# Minibinder variants against a bacterial DUF4391 domain-containing protein

Target, a bacterial DUF4391 domain-containing protein: MDFFNLPNQSKVARVIPKNAFDEYTSTKQKRLLTDLVLRITWTHKLSRETINLEAKEILEIQVFKVELKQKADISKILDIIDKAIPYHIVFWIEFKQQAYLSSALKHSHPNSDDISVIDWRFNCHWFNIDTNTYVFNLNKSIDAVFKNMCVQLTGKPLFDQKPFSLILKNEKEINRLENEIDRLKKSLRQAKQFNKKVELNIELQSKLELLKQVESRTF

Starting binder: MEITEEQMKKVADKVKKKGREVYGSGLPGYWRVWMMVSKKDSHEEQLKAVEEYFEKEKKRLEAAK

Predicted structure:
């Protein structure tokens, strides 16, 4: 199944055996992989040779389909795969009729070209497969294709015009605010005194407003 | 292409085994090699590509002495 309608020349369609990651996983991580992941398929390779686009810093994009045994956030598993594989990857993660996409901007580890260091992981929300609007925009360069996909995952299409450094700064700020809001919500549920509840609620509303401003900012 | 999951596992195991024989470790360049050979049209061609790659590597390392 080609969810992205990619050129036939880019098709790979090869199962990645889960035991290929044994040297990159602890016993706990291997159990998590076995428990949550049904199958990993390398579906496509996007490169100068397969889609006739210039490659600068990002030479290839691999498309991996991950079929899950249960609906779960598997970011920790994806991080293992992304660190082990020296190519940029766009993941299609699916369970039954739902999917989400994930991709990580990364760079080579200073001590080994075989290992990557993750700069940031972009994720979208789960969606019904029948309503998929995510596409690979195959133009300009391999770098531009990858960046555009990351921008789609942010939900802010105007970011396509901005450098990755600005996009990452904005995504990190959103994440920081979301984490702080979650902590405030938890504290609010646990607070017993009225004056403490009022104080926490005022802070919560301030952070919610700031998050709203950051999410609407286009630069 | 109807290369089975078990066949892909055998290819992965063979690349690691050959890496251990040639480099003393199955990790150096593993994913680059595995992804290169995995694209072959048949399992037979995958196994042949693994053999050819590591024979070339063995000769290259011997010549560097």
């Amino acid at each position: 199944m080609d969810f992205f309608n990619l050129p036939n020349q880019s098709k790979v369609a090869r199962v990645i055996p889960k035991n290929a990651f044994d040297e990159y996983t602890s016993t706990k991580q291997k159990r998590l992989l076995t428990d949550l992941v049904l199958r990993i398929t390398w579906t496509h390779k996007l490169s100068r040779e397969t889609i006739n686009l210039e490659a600068k810093e990002i030479l290839e994009i691999q498309v991996f389909k991950v079929e899950l045994k249960q609906k779960a956030d598997i970011s920790k598993i994806l991080d293992i795969i992304d660190k082990a594989i020296p190519y940029h990857i766009v993941f299609w993660i699916e369970f039954k009729q739902q999917a989400y996409l994930s991709s990580a901007l990364k760079h080579s580890h200073p001590n080994s070209d075989d290992i990557s260091v993750i700069d940031w992981r972009f994720n979208c929300h789960w969606f019904n497969i029948d309503t998929n609007t995510y596409v690979f925009n195959l133009n300009k360069s391999i770098d531009a294709v990858f960046k555009n996909m990351c921008v789609q995952l942010t939900g802010k299409p105007l970011f396509d015009q901005k450098p990755f450094s600005l996009i990452l700064k904005n995504e990190k700020e959103i994440n920081r605010l979301e984490n702080e809001i979650d902590r405030l919500k938890k504290s609010l549920r646990q607070a017993k005194q009225f004056n403490k509840k009022v104080e926490l609620n005022i802070e919560l509303q301030s952070k919610l407003e700031l998050l709203k401003q950051v999410e609407s900012r286009t630069f | 292409m109807e290369i089975t999951e078990e066949q892909m596992k055998k290819v992965a195991d063979k690349v690691k085994k050959k890496g251990r024989e040639v480099y003393g470790s199955g990790l150096p360049g593993y994913w680059r090699v595995w992804m290169m050979v995995s694209k072959k049209d048949s399992h037979e061609e995958q196994l042949k590509a693994v053999e050819e790659y590591f024979e070339k590597e063995k000769k290259r390392l011997e010549a560097a002495k």

Every structure and outcome here was predicted, and none was measured.

## 1. Serine 25 to asparagine and proline 28 to lysine

The calculation favored this pair of binder loop mutations, and the mutant became the parent sequence. Position 25 made no lasting target contact with either side chain, and Lys28, like the proline, only grazed target Asp114. Elsewhere, binder Lys16 lost its hydrogen bond to the backbone of target Ala20. The contacts did not explain the gain, and neither mutation could be credited alone.

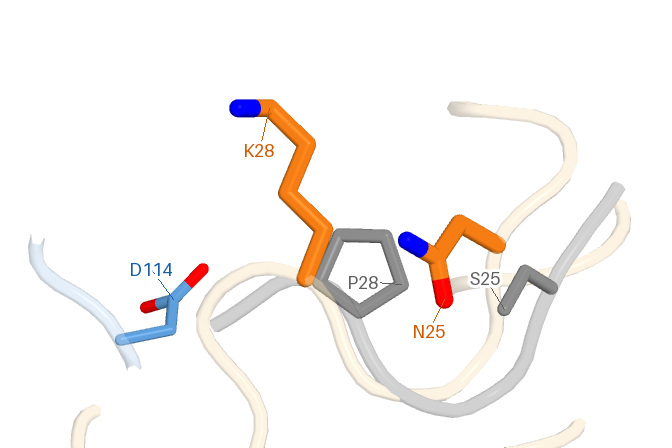
Serine 25 to asparagine and proline 28 to lysine with target Asp114, showing old side chains in gray, new ones in orange and the target in blue. Dashes in these pictures mark polar contacts in a single prediction; a bond that most other predictions lack is treated as absent in the text.

## 2. Lysine 9 to methionine and serine 38 to tyrosine

This mutant was strongly disfavored and was dropped. In the binder's first helix, Met9 rested against target Pro17 as the lysine had. In the second helix, position 38 traded its backbone hydrogen bond to target Arg14 for contact with target Val12, Trp42 and Lys45. Binder Asp13 and Lys16 also lost their hydrogen bonds to target Asn19. Fitting in the bulky ring may have displaced the binder, although the mutations were not separated.

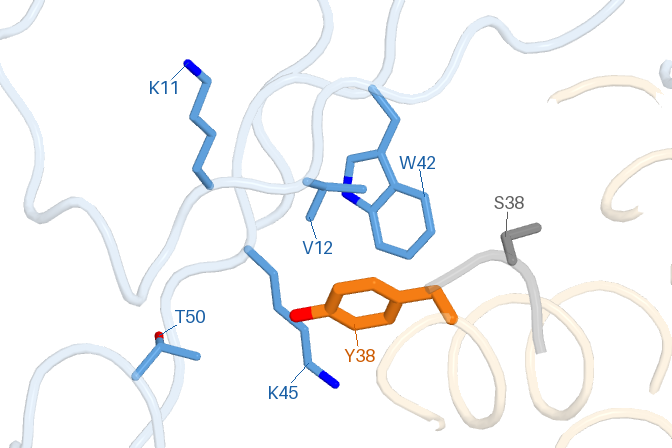
Serine 38 to tyrosine, with target Val12, Trp42 and Lys45.

## 3. Glutamate 5 to phenylalanine and tryptophan 31 to phenylalanine

The calculation disfavored these mutations by a wide margin, so the parent sequence stood. Binder Phe5, in the first helix, kept the contact with target Val15 and added Pro17. In the second helix, binder Trp31 had nestled among target Ile16, Ala20, Phe21, Ala84 and Ile85; phenylalanine gave up Ile16 and picked up Tyr24. The smaller ring may have filled this hydrophobic pocket less well, but position 5 could also have contributed.

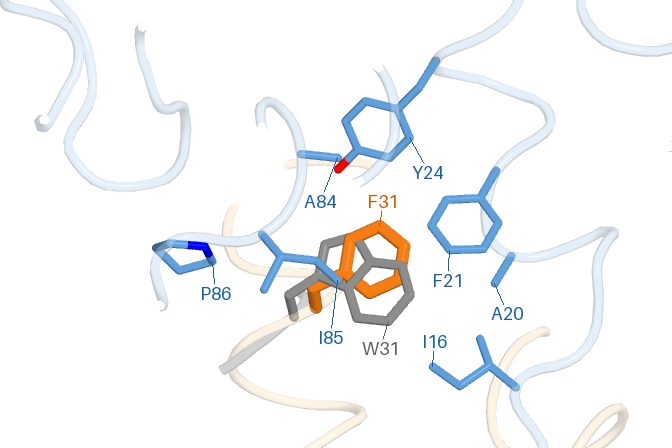
Tryptophan 31 to phenylalanine, with target Ile16, Ala20, Phe21, Tyr24, Ala84 and Ile85.

## 4. Arginine 32 to methionine

Neither favored nor disfavored, this mutation was not kept. Arg32, in the binder's second helix, had lain against target Pro86 and Tyr87, hydrogen-bonded to the backbone of Asp113 and formed a salt bridge with Asp114. Methionine retained only a glancing contact with Tyr87. The arginine's interactions apparently added little overall, perhaps because pairing charges carries a cost in lost hydration.

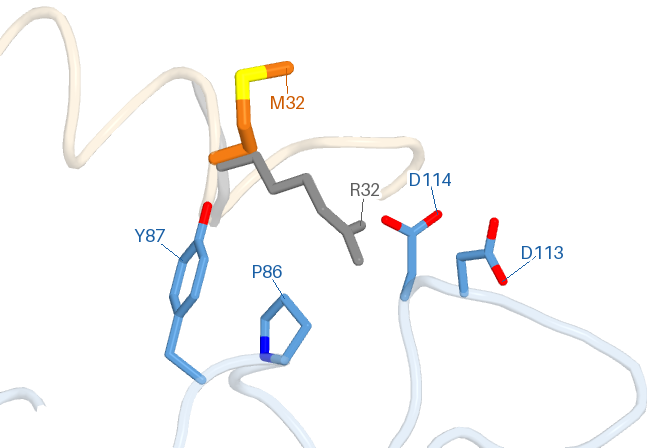
Arginine 32 to methionine, with target Pro86, Tyr87, Asp113 and Asp114.

## 5. Lysine 16 to threonine and arginine 32 to alanine

The pair was disfavored by the calculation and set aside. Thr16, in the binder's first helix, still touched target Glu23 but lacked the lysine's salt bridge to it and hydrogen bond to the backbone of target Asn19. Binder Ala32 scarcely reached target Tyr87. New salt bridges, from binder Glu5 to target Arg39 and binder Arg20 to target Glu23, did not compensate. Since methionine had shed the Arg32 contacts harmlessly, the cost may have come from Thr16 or from alanine's small size.

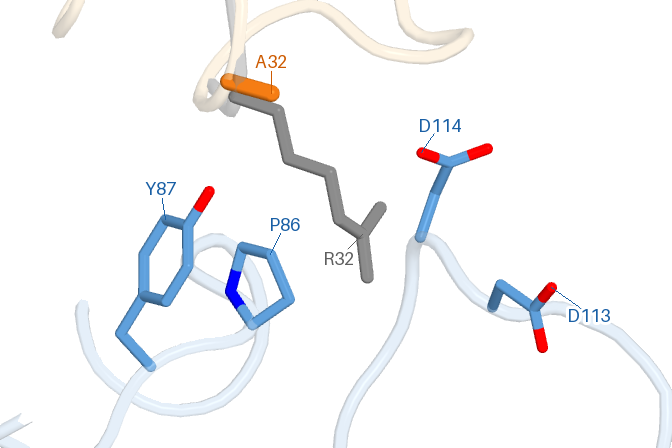
Arginine 32 to alanine, with target Pro86, Tyr87, Asp113 and Asp114.

## 6. Glutamate 5 to arginine

Reversing this charge was disfavored, and the glutamate stayed. Binder Arg5 remained against target Val15 and gained a hydrogen bond to the backbone of target Leu38, but it brought a positive charge close to target Arg39. That repulsion plausibly outweighed the new bond. Binder Trp34 also exchanged contact with target Pro17 for Trp42.

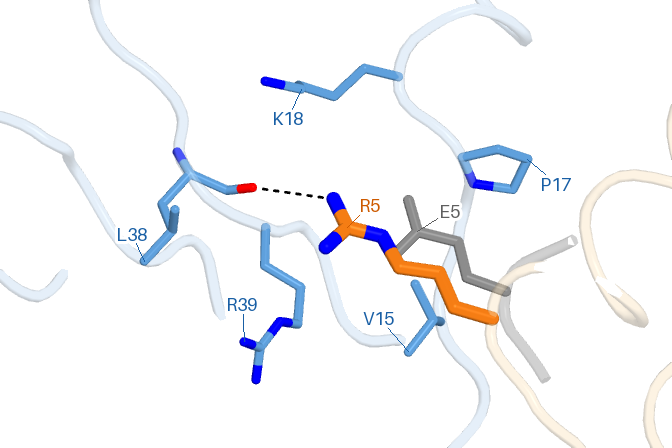
Glutamate 5 to arginine, with target Val15, Leu38 and Arg39.

## 7. Methionine 8 to tryptophan

The calculation heavily disfavored this mutant, which was discarded. Met8, in the binder's first helix, had spanned target Arg14 and Pro17, whereas tryptophan met only Arg14. Along the same helix, binder Glu5 lost its contact with target Val15, Lys9 with Pro17, and Asp13 with Asn19. The rigid indole probably pushed the helix away from a surface that flexible methionine could follow.

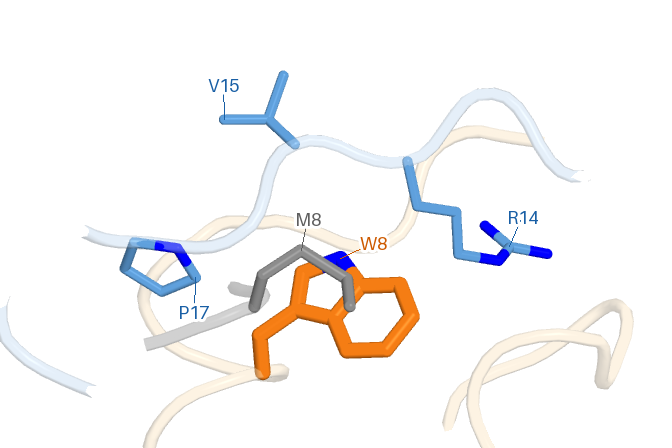
Methionine 8 to tryptophan, with target Arg14, Val15 and Pro17.

## 8. Arginine 32 to phenylalanine

The calculation showed no real preference, and the parent sequence was retained. Binder Phe32 merely brushed target Tyr87, forfeiting the arginine's polar bonds to target Asp113 and Asp114, while binder Trp31 gained contact with target Pro86. As with methionine, a large uncharged side chain served about as well, suggesting that the salt bridge was dispensable.

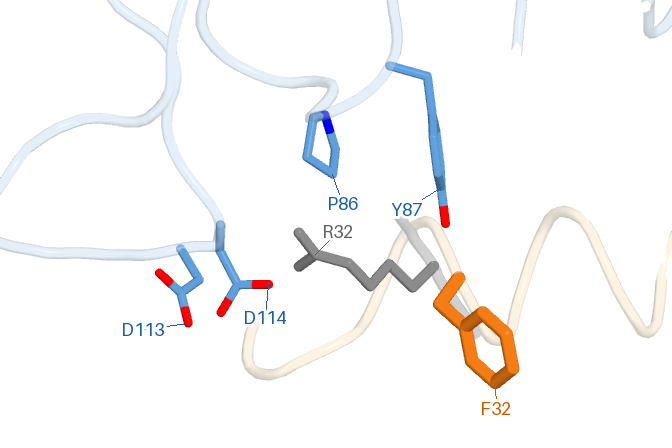
Arginine 32 to phenylalanine, with target Pro86, Tyr87, Asp113 and Asp114.

## 9. Arginine 32 to lysine and serine 38 to aspartate

Together these mutations were strongly disfavored, and neither was carried forward. Binder Lys32 touched target Pro86 and formed salt bridges with Asp113 and Asp114. Binder Asp38 lost the backbone hydrogen bond to target Arg14 and hardly contacted it, despite their opposite charges. Farther off, binder Asp13 and Lys16 lost their bonds to target Asn19, and Lys16 its salt bridge to target Glu23. Given the earlier tolerance at position 32, aspartate was the likelier cause, though it was not tested alone.

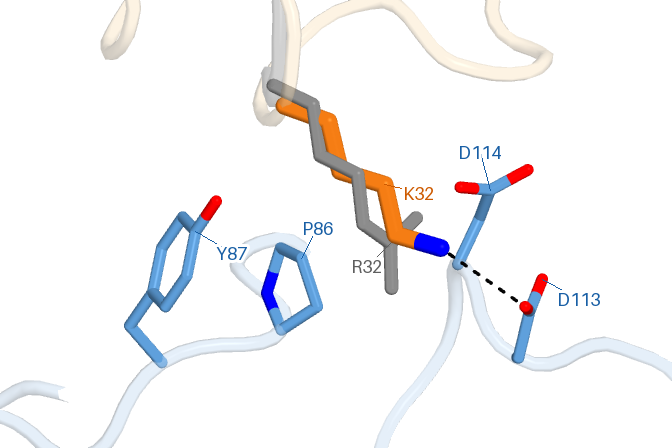
Arginine 32 to lysine, with target Pro86, Tyr87, Asp113 and Asp114.

## 10. Lysine 9 to valine

This mutant came out about level with the parent sequence and was not adopted. Binder Val9 preserved the contact with target Pro17, which apparently needed no charge. The hydrogen bond from binder Asp13 to target Asn19 disappeared here too, so its loss alone was unlikely to explain the earlier large setbacks.

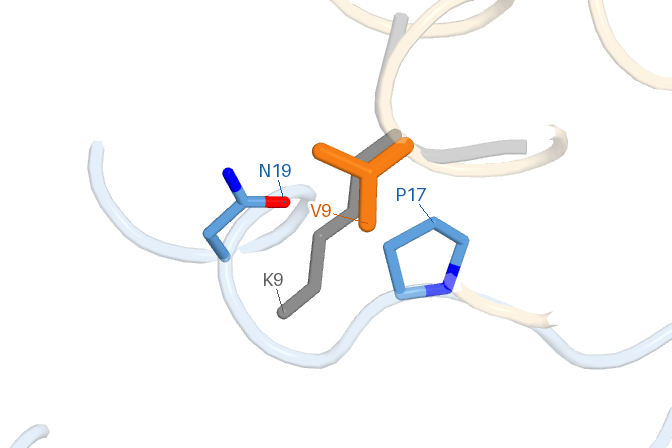
Lysine 9 to valine, with target Pro17 and Asn19.

## 11. Lysine 39 to glutamine

Glutamine was favored by the calculation and entered the parent sequence. At the end of the binder's second helix, Lys39 had contacted target Val12 and Trp42 while sitting near the like charge of target Lys45. Gln39 kept the Trp42 contact, and binder Ile3 gained one with target Arg14. A neutral polar side chain probably helped by relieving the repulsion while still covering the aromatic surface.

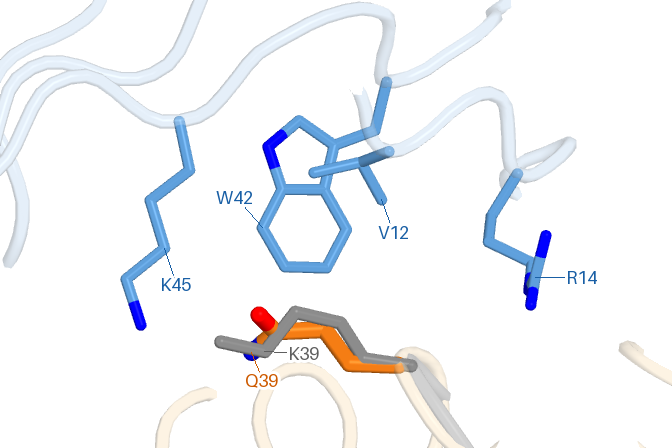
Lysine 39 to glutamine, with target Val12, Arg14, Trp42 and Lys45.

## 12. Lysine 16 to arginine and aspartate 41 to lysine

The calculation was essentially indifferent to this pair, which was left out. Binder Lys16 had hydrogen-bonded to the backbone of target Asn19 and leaned on Glu23; arginine only skimmed these residues and Ala20. Binder loop position 41 stayed at the fringe of target Arg14 with either charge. The lysine's hydrogen bond seemed nonessential, unless a new contact between binder Trp31 and target Tyr24 offset its loss.

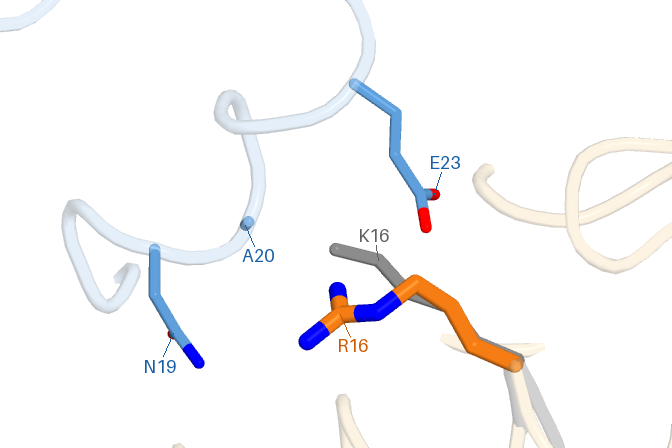
Lysine 16 to arginine, with target Asn19, Ala20 and Glu23.

## 13. Methionine 35 to isoleucine

This mutation was sharply disfavored, so methionine remained. From the binder's second helix, Met35 had reached target Trp42, Gln62, Phe64 and Tyr87. Isoleucine held on to Trp42 and Tyr87 but lost Gln62 and Phe64. Hydrophobicity alone appeared insufficient: the shorter, beta-branched side chain probably could not extend as far into the pocket.

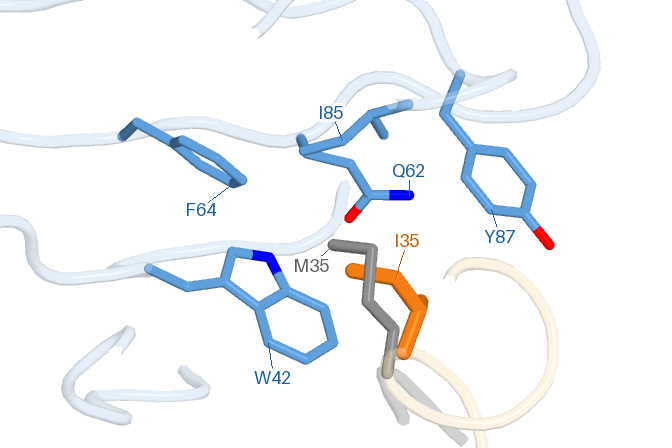
Methionine 35 to isoleucine, with target Trp42, Gln62, Phe64 and Tyr87.

## 14. Lysine 9 to glutamate and lysine 40 to leucine

No clear preference emerged, and the parent sequence went unchanged. Binder Glu9 touched target Pro17 and Asn19 just as lysine had. In the binder loop, Leu40 maintained the hydrogen bond to target Arg14, as suited a bond made by the main chain. Binder Met8 lost contact with target Arg14, and binder Trp31 its hydrogen bond to target Tyr24, without evident net cost.

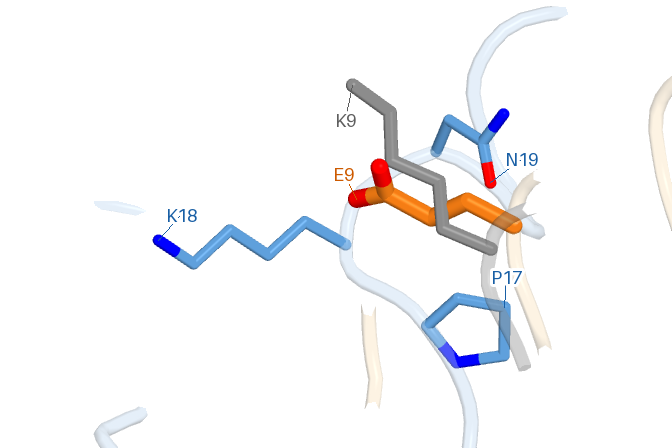
Lysine 9 to glutamate, with target Pro17, Lys18 and Asn19.

## 15. Tryptophan 34 to phenylalanine

The calculation favored this mutation, and it was kept. Trp34, in the binder's second helix, had contacted target Ile16 and Pro17, while phenylalanine touched only Pro17. Binder Lys16 gained contact with target Ala20 and binder Trp31 with target Tyr24, although binder Lys9 lost target Asn19. The smaller ring may have let its neighbors settle closer; its own contacts did not explain the gain.

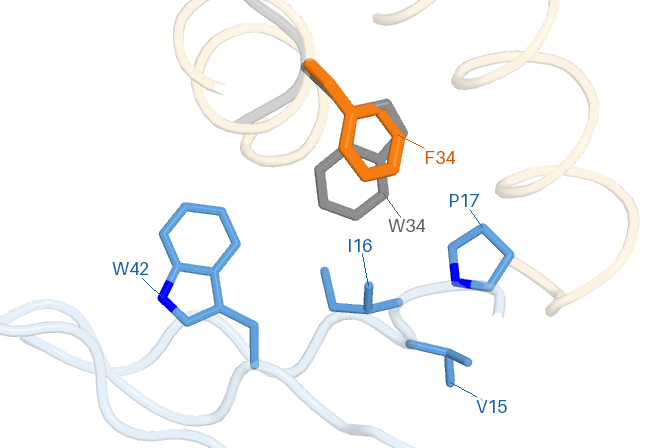
Tryptophan 34 to phenylalanine, with target Val15, Ile16, Pro17 and Trp42.

## The final design and what the predictions favored

The best design combined serine 25 to asparagine, proline 28 to lysine, tryptophan 34 to phenylalanine and lysine 39 to glutamine. It was strongly favored over the start, and its interface was predicted with confidence.

Final binder: MEITEEQMKKVADKVKKKGREVYGNGLKGYWRVFMMVSQKDSHEEQLKAVEEYFEKEKKRLEAAK

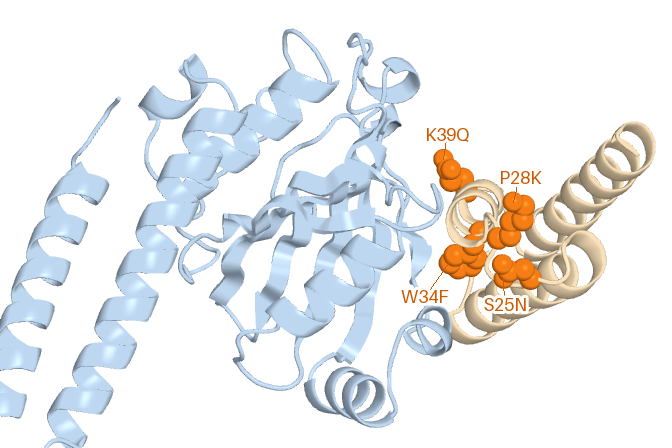
The final complex, with the target in pale blue, the binder in pale orange and side chains that differ from the start as orange spheres.

The predictions favored a hydrophobic core on the binder's second helix. Trp31 occupied the target pocket formed by Ile16, Ala20, Phe21, Tyr24, Ala84 and Ile85, though its replacement was tested only in a pair. Long, unbranched Met35 reached target Gln62 and Phe64, and phenylalanine suited position 34 better than tryptophan. On the first helix, flexible Met8 fitted along target Arg14, Val15 and Pro17.

Around that core, they favored neutral glutamine at binder position 39, near target Lys45, and glutamate over arginine at position 5, near target Arg39. Paired mutations suggested, less firmly, keeping a small serine at 38, whose backbone bonded to target Arg14, and a long basic residue at 16, facing target Glu23. Binder positions 9, 32, 40 and 41 tolerated some quite different side chains. The changes to avoid, by these predictions, were a bulky ring at 8, a short branched residue at 35, and positive charges beside target Arg39 or Lys45.